# Designing an antibody Fv against elongation factor Tu

Target, elongation factor Tu from Pseudomonadota: MPETFLAEIHLLSAEDGGRVGPLVSGEWRTVLGIKDEHWSARMQFDDAPAPGECFRATVQLLVPEAKQHFLAGAKFTVWEGGTKGVGHVLPPAL

Starting Fv, numbered sequentially along each chain: VH: QVQLQQSGAELVKPGASVKLSCKASGYISTKSPMQWVKQRPGQGLEWIGEIFAGFDLDNYNQKFKGKATLTVDTSSSTAYMQLSSLTSEDSAVYYCANRREQTDYWGQGTTLTVSS VL: DVVMTQTPLSLPVSLGDQASISCRSSQSLLSDEGDNFLHWYLQKPGQSPKLLIYKASNRASGVPDRFSGSGSGTDFTLKISRVEAEDLGVYFCSQGSLPPITFGGGTKLEIK

The predicted pose of the binder on its target:
């Protein structure tokens, strides 16, 4: 599963329509919306971010070819039964 | 609580454009989505798309790309949907909605009639 | 797009009857965490839709307990244990698992 990218993710607060509780398992399976197309993804991260917080994640797309849409700085929506967050692609780590 | 007040009914000619409004009262942050839904008589509901003004993001149903344009005036807490190149198939009731996982808020709907 | 198929299209009942409405999706709405992103709405005559059931089985605030939702994956059911006059309207299921959000064609609950 080699093709990944880094992203910064902003979880919507519950008041804004986001999740009620934090992400506690270190991974999150979602659908990313970019330029009105949608791509299944798995995120991995080291903390337990709560609604309203930002965090960094390593993102792996189910369809690796879709990575062409996720250039550095590209913004996207994060779906888990509706939009639960937004994100943008970070540059690769040094 | 949140209330969504939509603009009044519209009667327009084919080929024209129309801009429907949805004014929010009560608390709705710019980070919360405003969604738009179409309902034709005797047919189900169709999701048009959503806009997040605070993130400068929108997300459209592919069926409505080029037909609908979503905007928000944050200073007046008013969302807009412009429908272009109108045909009789655009005749419908249009709803704005702030749909959350466990609750929802809907406008009262705006009836659009496209007729020669 | 995920296709949502509701049956029946029309459901005439007497007051006090149990009513049952079926919704089937063209692909699974079940998440890895065990949530089904299937929702039920009621649109009463002359009104906007209102959320009734979220995530297949959870009643929205203020919804009477005579309403219940069940099912998982692709097959879902809404039941009304004893129909009251205020339950009249069109019921829609909706999926939120994959964009675009899609709705069933609706079921009109009619009092005989």

All structures and binding outcomes here are computed predictions, not measurements.

## Step 1: heavy-chain S29K, light-chain P99Y

Heavy-chain S29 hydrogen-bonds to target D16, and light-chain P99 rests against target V31, H38 and W79. What happens when both grow larger?

Prediction: Affinity is predicted to be much lower, so the starting design remains the parent. No reliable pose emerges. Tyrosine may not fit where proline sits, but either substitution could be responsible.

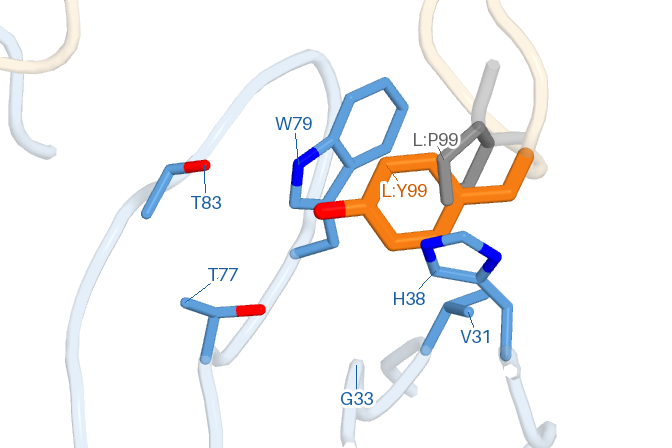
Light-chain P99Y near target V31, H38 and W79, with the old side chain gray, the new one orange and target residues blue. The close-ups each come from a single predicted structure, whose polar contacts are dashed; the description keeps to bonds found in a majority of the models.

## Step 2: heavy-chain E101N, light-chain S31Y

Heavy-chain E101 only grazes target G18 and K84, while light-chain S31 has no lasting contact. What do asparagine and tyrosine do here?

Prediction: The modelled interface improves greatly, and this design becomes the parent. N101 forms a backbone-to-backbone hydrogen bond with target E15, Y31 packs against target E80, and heavy-chain R100 gains a salt bridge to target D16. Removing a negative charge near this acidic loop plausibly helps, though the tyrosine may matter as much.

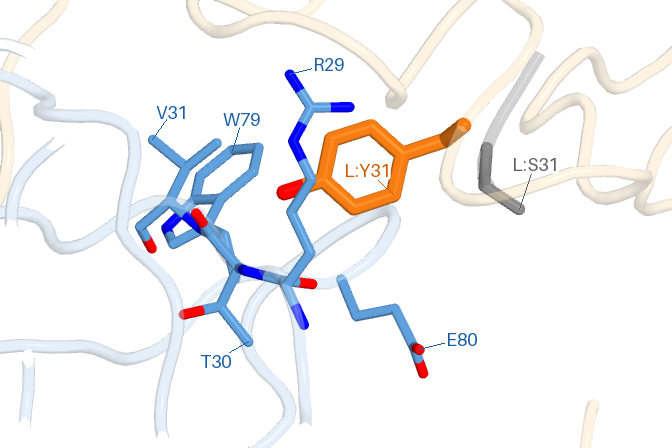
Light-chain S31Y beside target R29, W79 and E80.

## Step 3: heavy-chain R99H and R100Y

Heavy-chain R99 lies near the like-charged target K84, and R100 forms a salt bridge with target D16. How does the loop fare without these arginines?

Prediction: The pair is predicted to be strongly deleterious and is dropped. H99 brushes target D16 and G17, while Y100 packs against and hydrogen-bonds to target E15. Those neutral contacts probably cannot replace the salt bridge.

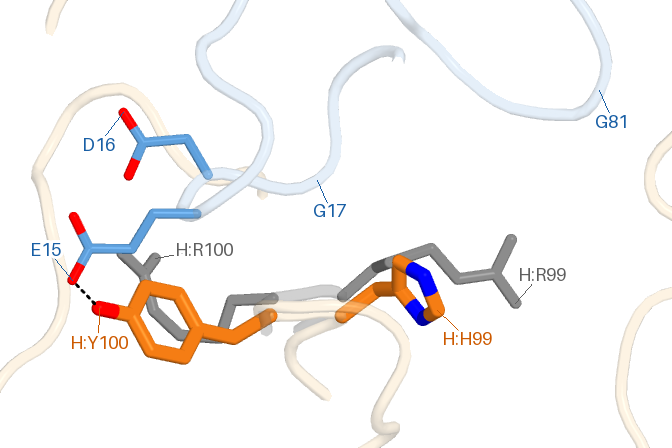
Heavy-chain R99H and R100Y with target E15, D16 and G17.

## Step 4: heavy-chain N59S and R100K, light-chain F37N

Heavy-chain N59 hydrogen-bonds to target T77, R100 pairs with target D16, and light-chain F37 covers target E80 and G81. What follows from shortening all three?

Prediction: Predicted affinity falls far below the parent's. K100 bridges to target E15 and D16, but S59 loses the T77 bond and N37 keeps only G81. Positive charge at position 100 appears insufficient to offset the other losses.

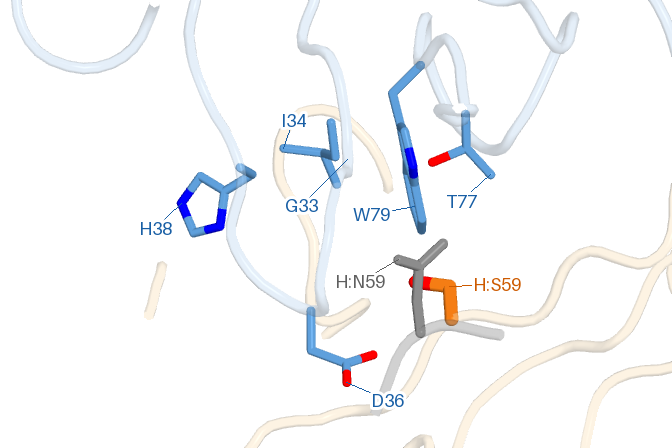
Heavy-chain N59S near target D36, T77 and W79.

## Step 5: heavy-chain R100S, light-chain I101M

Heavy-chain R100 engages target D16, and light-chain I101 packs against target W79. How do serine and methionine compare?

Prediction: The modelled interface deteriorates sharply, and the parent stays. S100 scarcely reaches target E15, and M101 only skims W79. Losing both a charge pair and hydrophobic packing is the likely cost.

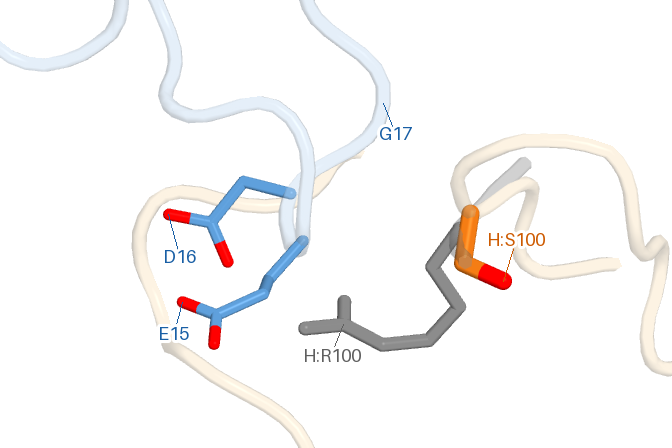
Heavy-chain R100S facing target E15, D16 and G17.

## Step 6: heavy-chain F55L, light-chain D32S and P99L

Heavy-chain F55 touches target H10 and V86 and bonds through its backbone to target K75. Light-chain D32 lies against target R29, and P99 against target V31, H38 and W79. What is the effect of two leucines and a serine?

Prediction: Predicted affinity is much lower, and the set is discarded. Without a dependable pose, contacts cannot explain the result, although replacing P99 is common to this step and step 1.

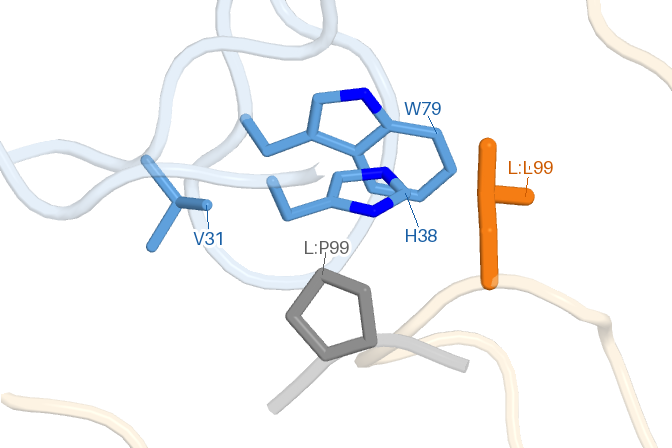
Light-chain P99L with target V31, H38 and W79.

## Step 7: heavy-chain R99N and D104Y, light-chain G96L

Heavy-chain R99 sits near target K84, D104 has no persistent contact, and light-chain G96 grazes target W79, G81 and G82. What changes with two charges removed and a side chain added?

Prediction: The modelled interface improves, making this the new parent. N99 hydrogen-bonds to the backbone of target G17, L96 packs on G81, and Y104 remains out of contact. Relieving repulsion and covering an exposed glycine could both contribute.

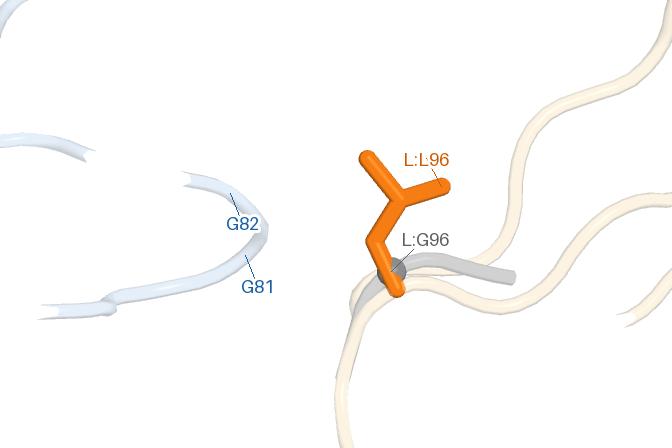
Light-chain G96L next to target G81 and G82.

## Step 8: heavy-chain P33F and L57Q

Heavy-chain P33 touches target T83, and L57 lies across target K75, F76, T77 and V86. How does this strand surface take an aromatic ring and an amide?

Prediction: The substitutions are predicted to be deleterious together and are not kept. F33 spreads over target L12, T77, T83 and V86, but Q57 loses V86. Heavy-chain F52 also leaves T83, and F55 loses its bond to K75, so the added ring may be displacing its neighbours.

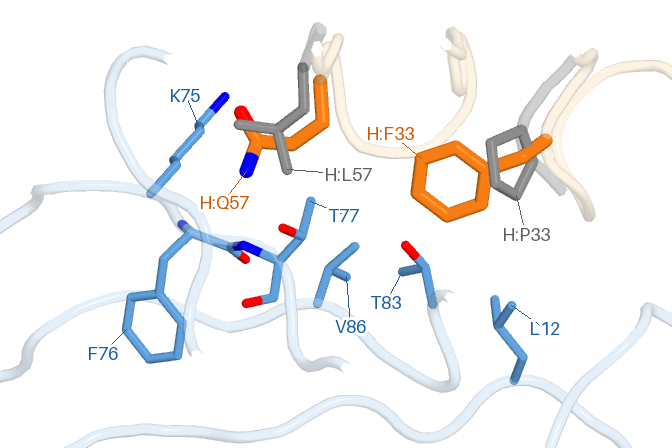
Heavy-chain P33F and L57Q against target L12, K75, T77, T83 and V86.

## Step 9: heavy-chain L57P and D58H, light-chain F37S

Heavy-chain L57 covers target K75 to T77 and V86, D58 is near the like-charged target D36, and light-chain F37 covers target E80 and G81. What results from exchanging all three?

Prediction: The modelled interface deteriorates greatly, leaving the parent in place. P57 loses steady contact, H58 just brushes D36, and S37 hardly meets G81. Lost packing probably outweighs any relief of repulsion.

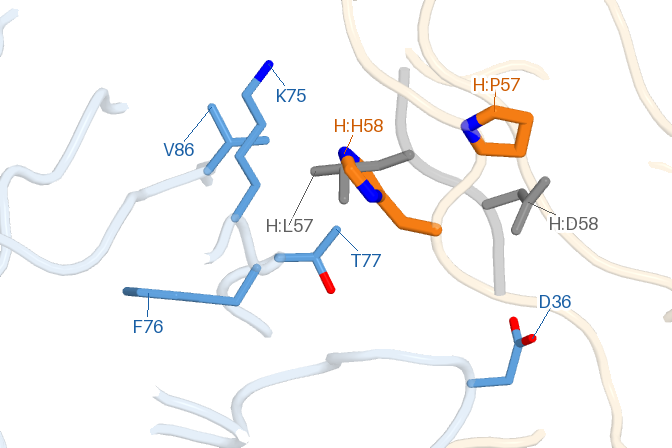
Heavy-chain L57P and D58H near target D36, K75, T77 and V86.

## Step 10: heavy-chain S32K and E50M, light-chain F37Y

Heavy-chain S32 touches target D16, E50 hydrogen-bonds to target T83, and light-chain F37 packs against target E80 and G81. How do lysine, methionine and tyrosine perform?

Prediction: The set is predicted to be highly deleterious and is rejected. K32 and Y37 keep their predecessors' contacts, but M50 cannot replace the T83 bond, and heavy-chain R100 loses its bridge to D16. These polar losses are the likeliest explanation.

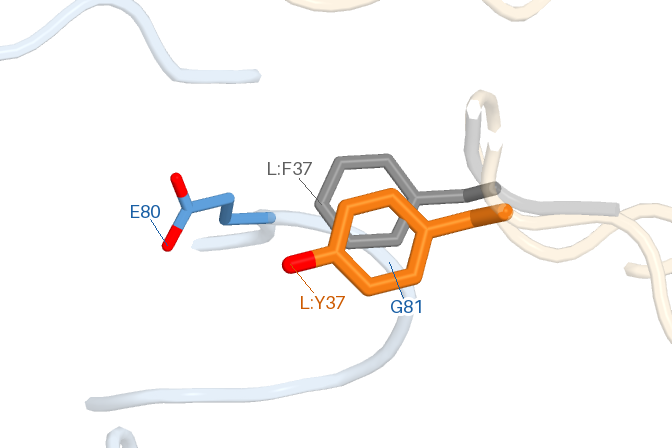
Light-chain F37Y over target E80 and G81.

## Step 11: heavy-chain R100W, light-chain F37S and P99R

Heavy-chain R100 bridges target E15 and D16. Light-chain F37 meets target E80 and G81, and P99 meets target V31, H38 and W79. What happens when each changes chemical character?

Prediction: Predicted affinity is far lower, so the parent stands. The model finds no convincing pose, and with three contact sites altered, the cause cannot be assigned.

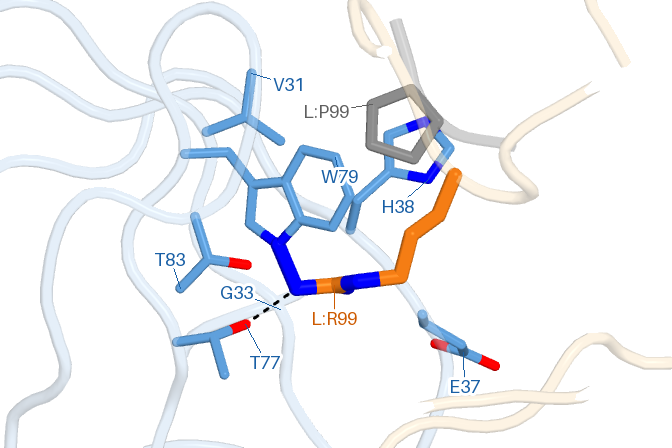
Light-chain P99R among target V31, H38 and W79.

## Step 12: heavy-chain Q102V, light-chain P99M

Heavy-chain Q102 hydrogen-bonds to the backbone of target A14 and G18 and touches target V20. Light-chain P99 contacts target V31, H38 and W79. How do two hydrophobic replacements fare?

Prediction: The modelled interface deteriorates markedly, and neither is kept. V102 loses steady contact, while M99 retains H38 and W79 but not V31. Valine lacks glutamine's reach and amide, and methionine may lack the shape that proline provides.

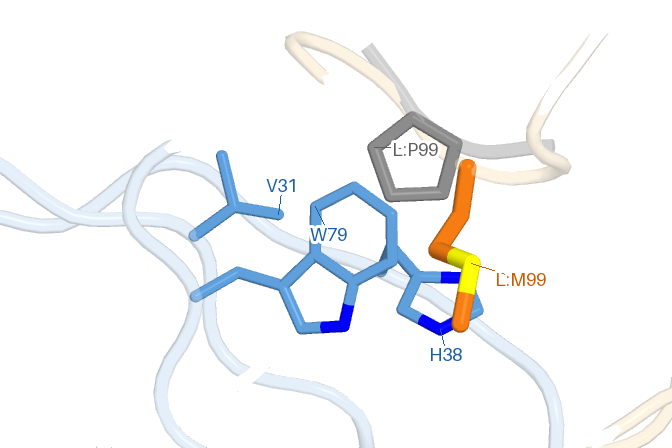
Light-chain P99M beside target V31, H38 and W79.

## Step 13: heavy-chain D58T, light-chain F37Y and L98W

Heavy-chain D58 is close to target D36, light-chain F37 covers target E80 and G81, and light-chain L98 has no stable contact. What do threonine, tyrosine and tryptophan bring?

Prediction: Predicted affinity is higher, and all three enter the parent. T58 removes the like-charge pairing, Y37 keeps the same contacts, and W98 reaches target V31. Light-chain L96 also gains a backbone hydrogen bond to target W79. Less repulsion and more packing plausibly combine, and the tolerance of Y37 here points to the heavy-chain substitutions as the problem in step 10.

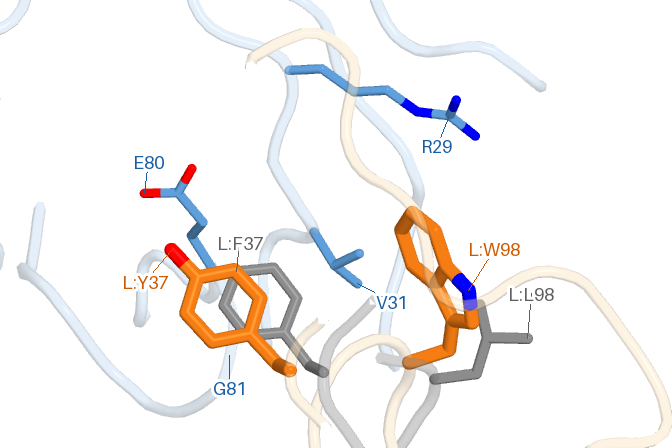
Light-chain F37Y and L98W with target V31, E80 and G81.

## Step 14: heavy-chain L57H, light-chain L96M and I101L

Heavy-chain L57 spans target K75 to T77 and V86. Light-chain L96 touches target G81 and bonds to target W79, against which I101 packs. How do similarly sized replacements compare?

Prediction: Together they are predicted to be deleterious, and the parent is retained. H57 gains a hydrogen bond to the K75 backbone but, like Q57 earlier, loses V86. M96 loses the W79 bond, while L101 preserves its packing. Hydrophobic contact with V86 may matter more than the added bond.

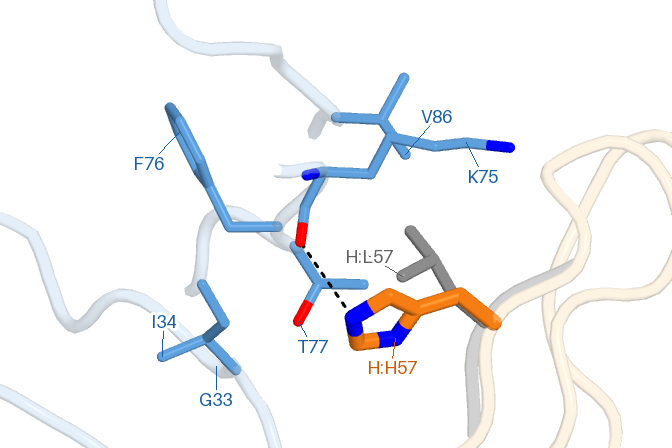
Heavy-chain L57H near target K75, F76, T77 and V86.

## Step 15: heavy-chain P33L and F52V, light-chain D32W

Heavy-chain P33 touches target T83, and F52 touches target L12, T83 and V86. Light-chain D32 now forms a salt bridge with target R42. What comes of redistributing this bulk?

Prediction: The combination is predicted to be roughly neutral, so the parent stays. L33 keeps T83, V52 keeps only V86, and W32 trades the salt bridge for packing on target R29, T30 and S40. Gains and losses may cancel.

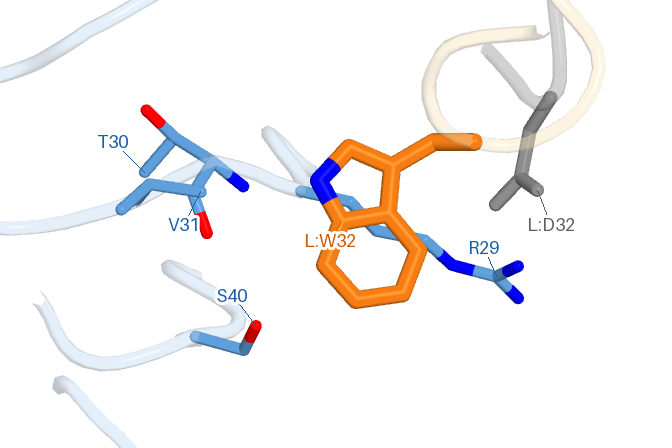
Light-chain D32W with target R29, T30 and S40, the old binder overlaid on the new pose.

## Step 16: heavy-chain F52G and F55P, light-chain D32E

Heavy-chain F52 covers target L12, T83 and V86, while F55 touches V86 and bonds to target K75. Light-chain D32 pairs with target R42. What happens with both rings gone and a longer acid?

Prediction: Predicted affinity is lower, and the set is not adopted. E32 bridges to target R29 instead, but G52 and P55 make no lasting contact. Uncovering the hydrophobic patch probably accounts for the decline.

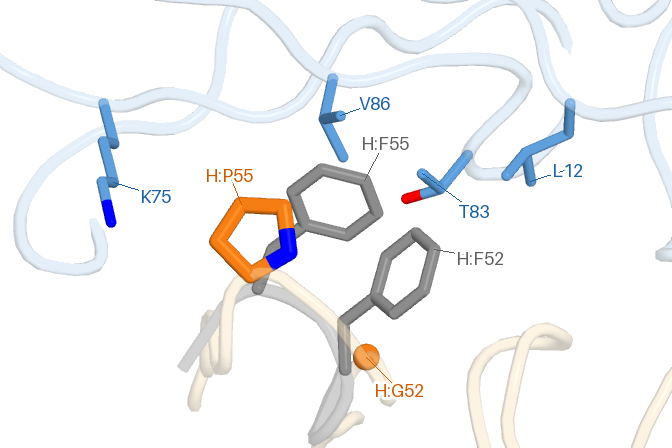
Heavy-chain F52G and F55P opposite target L12, K75, T83 and V86.

## Step 17: heavy-chain L57K, light-chain P99Y

Heavy-chain L57 packs against target K75 to T77 and V86, and light-chain P99 against target V31, H38 and W79. How do lysine and tyrosine suit these sites?

Prediction: The pair is predicted to be severely deleterious and is dropped. No trustworthy pose is found. Lysine might repel K75, but P99Y also accompanied the loss of a pose in step 1.

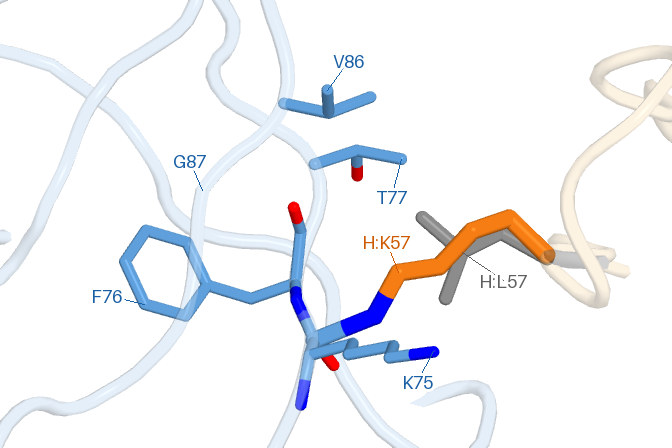
Heavy-chain L57K near target K75, T77 and V86.

## The final design

The best design comes from step 13, with a confidently modelled interface and much higher predicted affinity than the start. It carries heavy-chain D58T, R99N, E101N and D104Y, and light-chain S31Y, F37Y, G96L and L98W.

Final sequence: VH: QVQLQQSGAELVKPGASVKLSCKASGYISTKSPMQWVKQRPGQGLEWIGEIFAGFDLTNYNQKFKGKATLTVDTSSSTAYMQLSSLTSEDSAVYYCANNRNQTYYWGQGTTLTVSS VL: DVVMTQTPLSLPVSLGDQASISCRSSQSLLYDEGDNYLHWYLQKPGQSPKLLIYKASNRASGVPDRFSGSGSGTDFTLKISRVEAEDLGVYFCSQLSWPPITFGGGTKLEIK

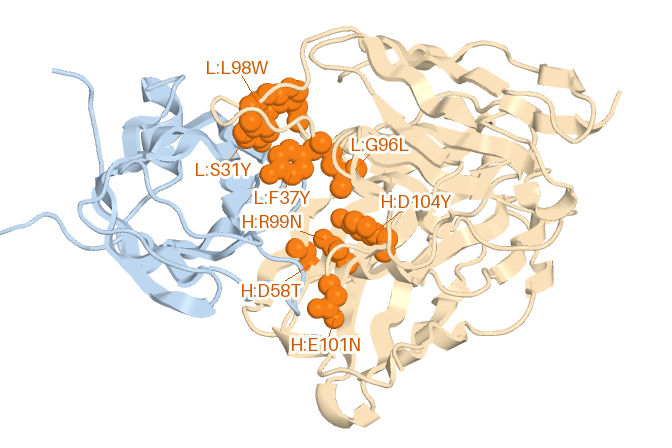
The final complex, with the target pale blue, the binder pale orange and side chains that differ from the start as orange spheres.

## What this target wants

No substitution is tested alone, so these preferences are inferences. At the acidic target loop around E15 and D16, the predictions favor heavy-chain R100, with neutral amides at positions 99, 101 and 102. Along the target's strands, they favor hydrophobic heavy-chain F55 and L57 over V86, supported by F52, although a smaller residue at 52 is tolerated in one combination. Heavy-chain E50 and N59 supply hydrogen bonds to target T83 and T77, and framework K65 pairs with target D36.

Around target V31, H38 and W79, the predictions favor compact light-chain P99, flanked by W98 and I101. Target E80 and G81 suit aromatic light-chain residues at 31 and 37 and leucine at 96.

The predictions argue against acidic residues at heavy-chain 58 and 101 and small ones at light-chain 37. Above all, avoid replacing heavy-chain L57, heavy-chain R100 or light-chain P99: every design that does so has lower predicted affinity than its parent.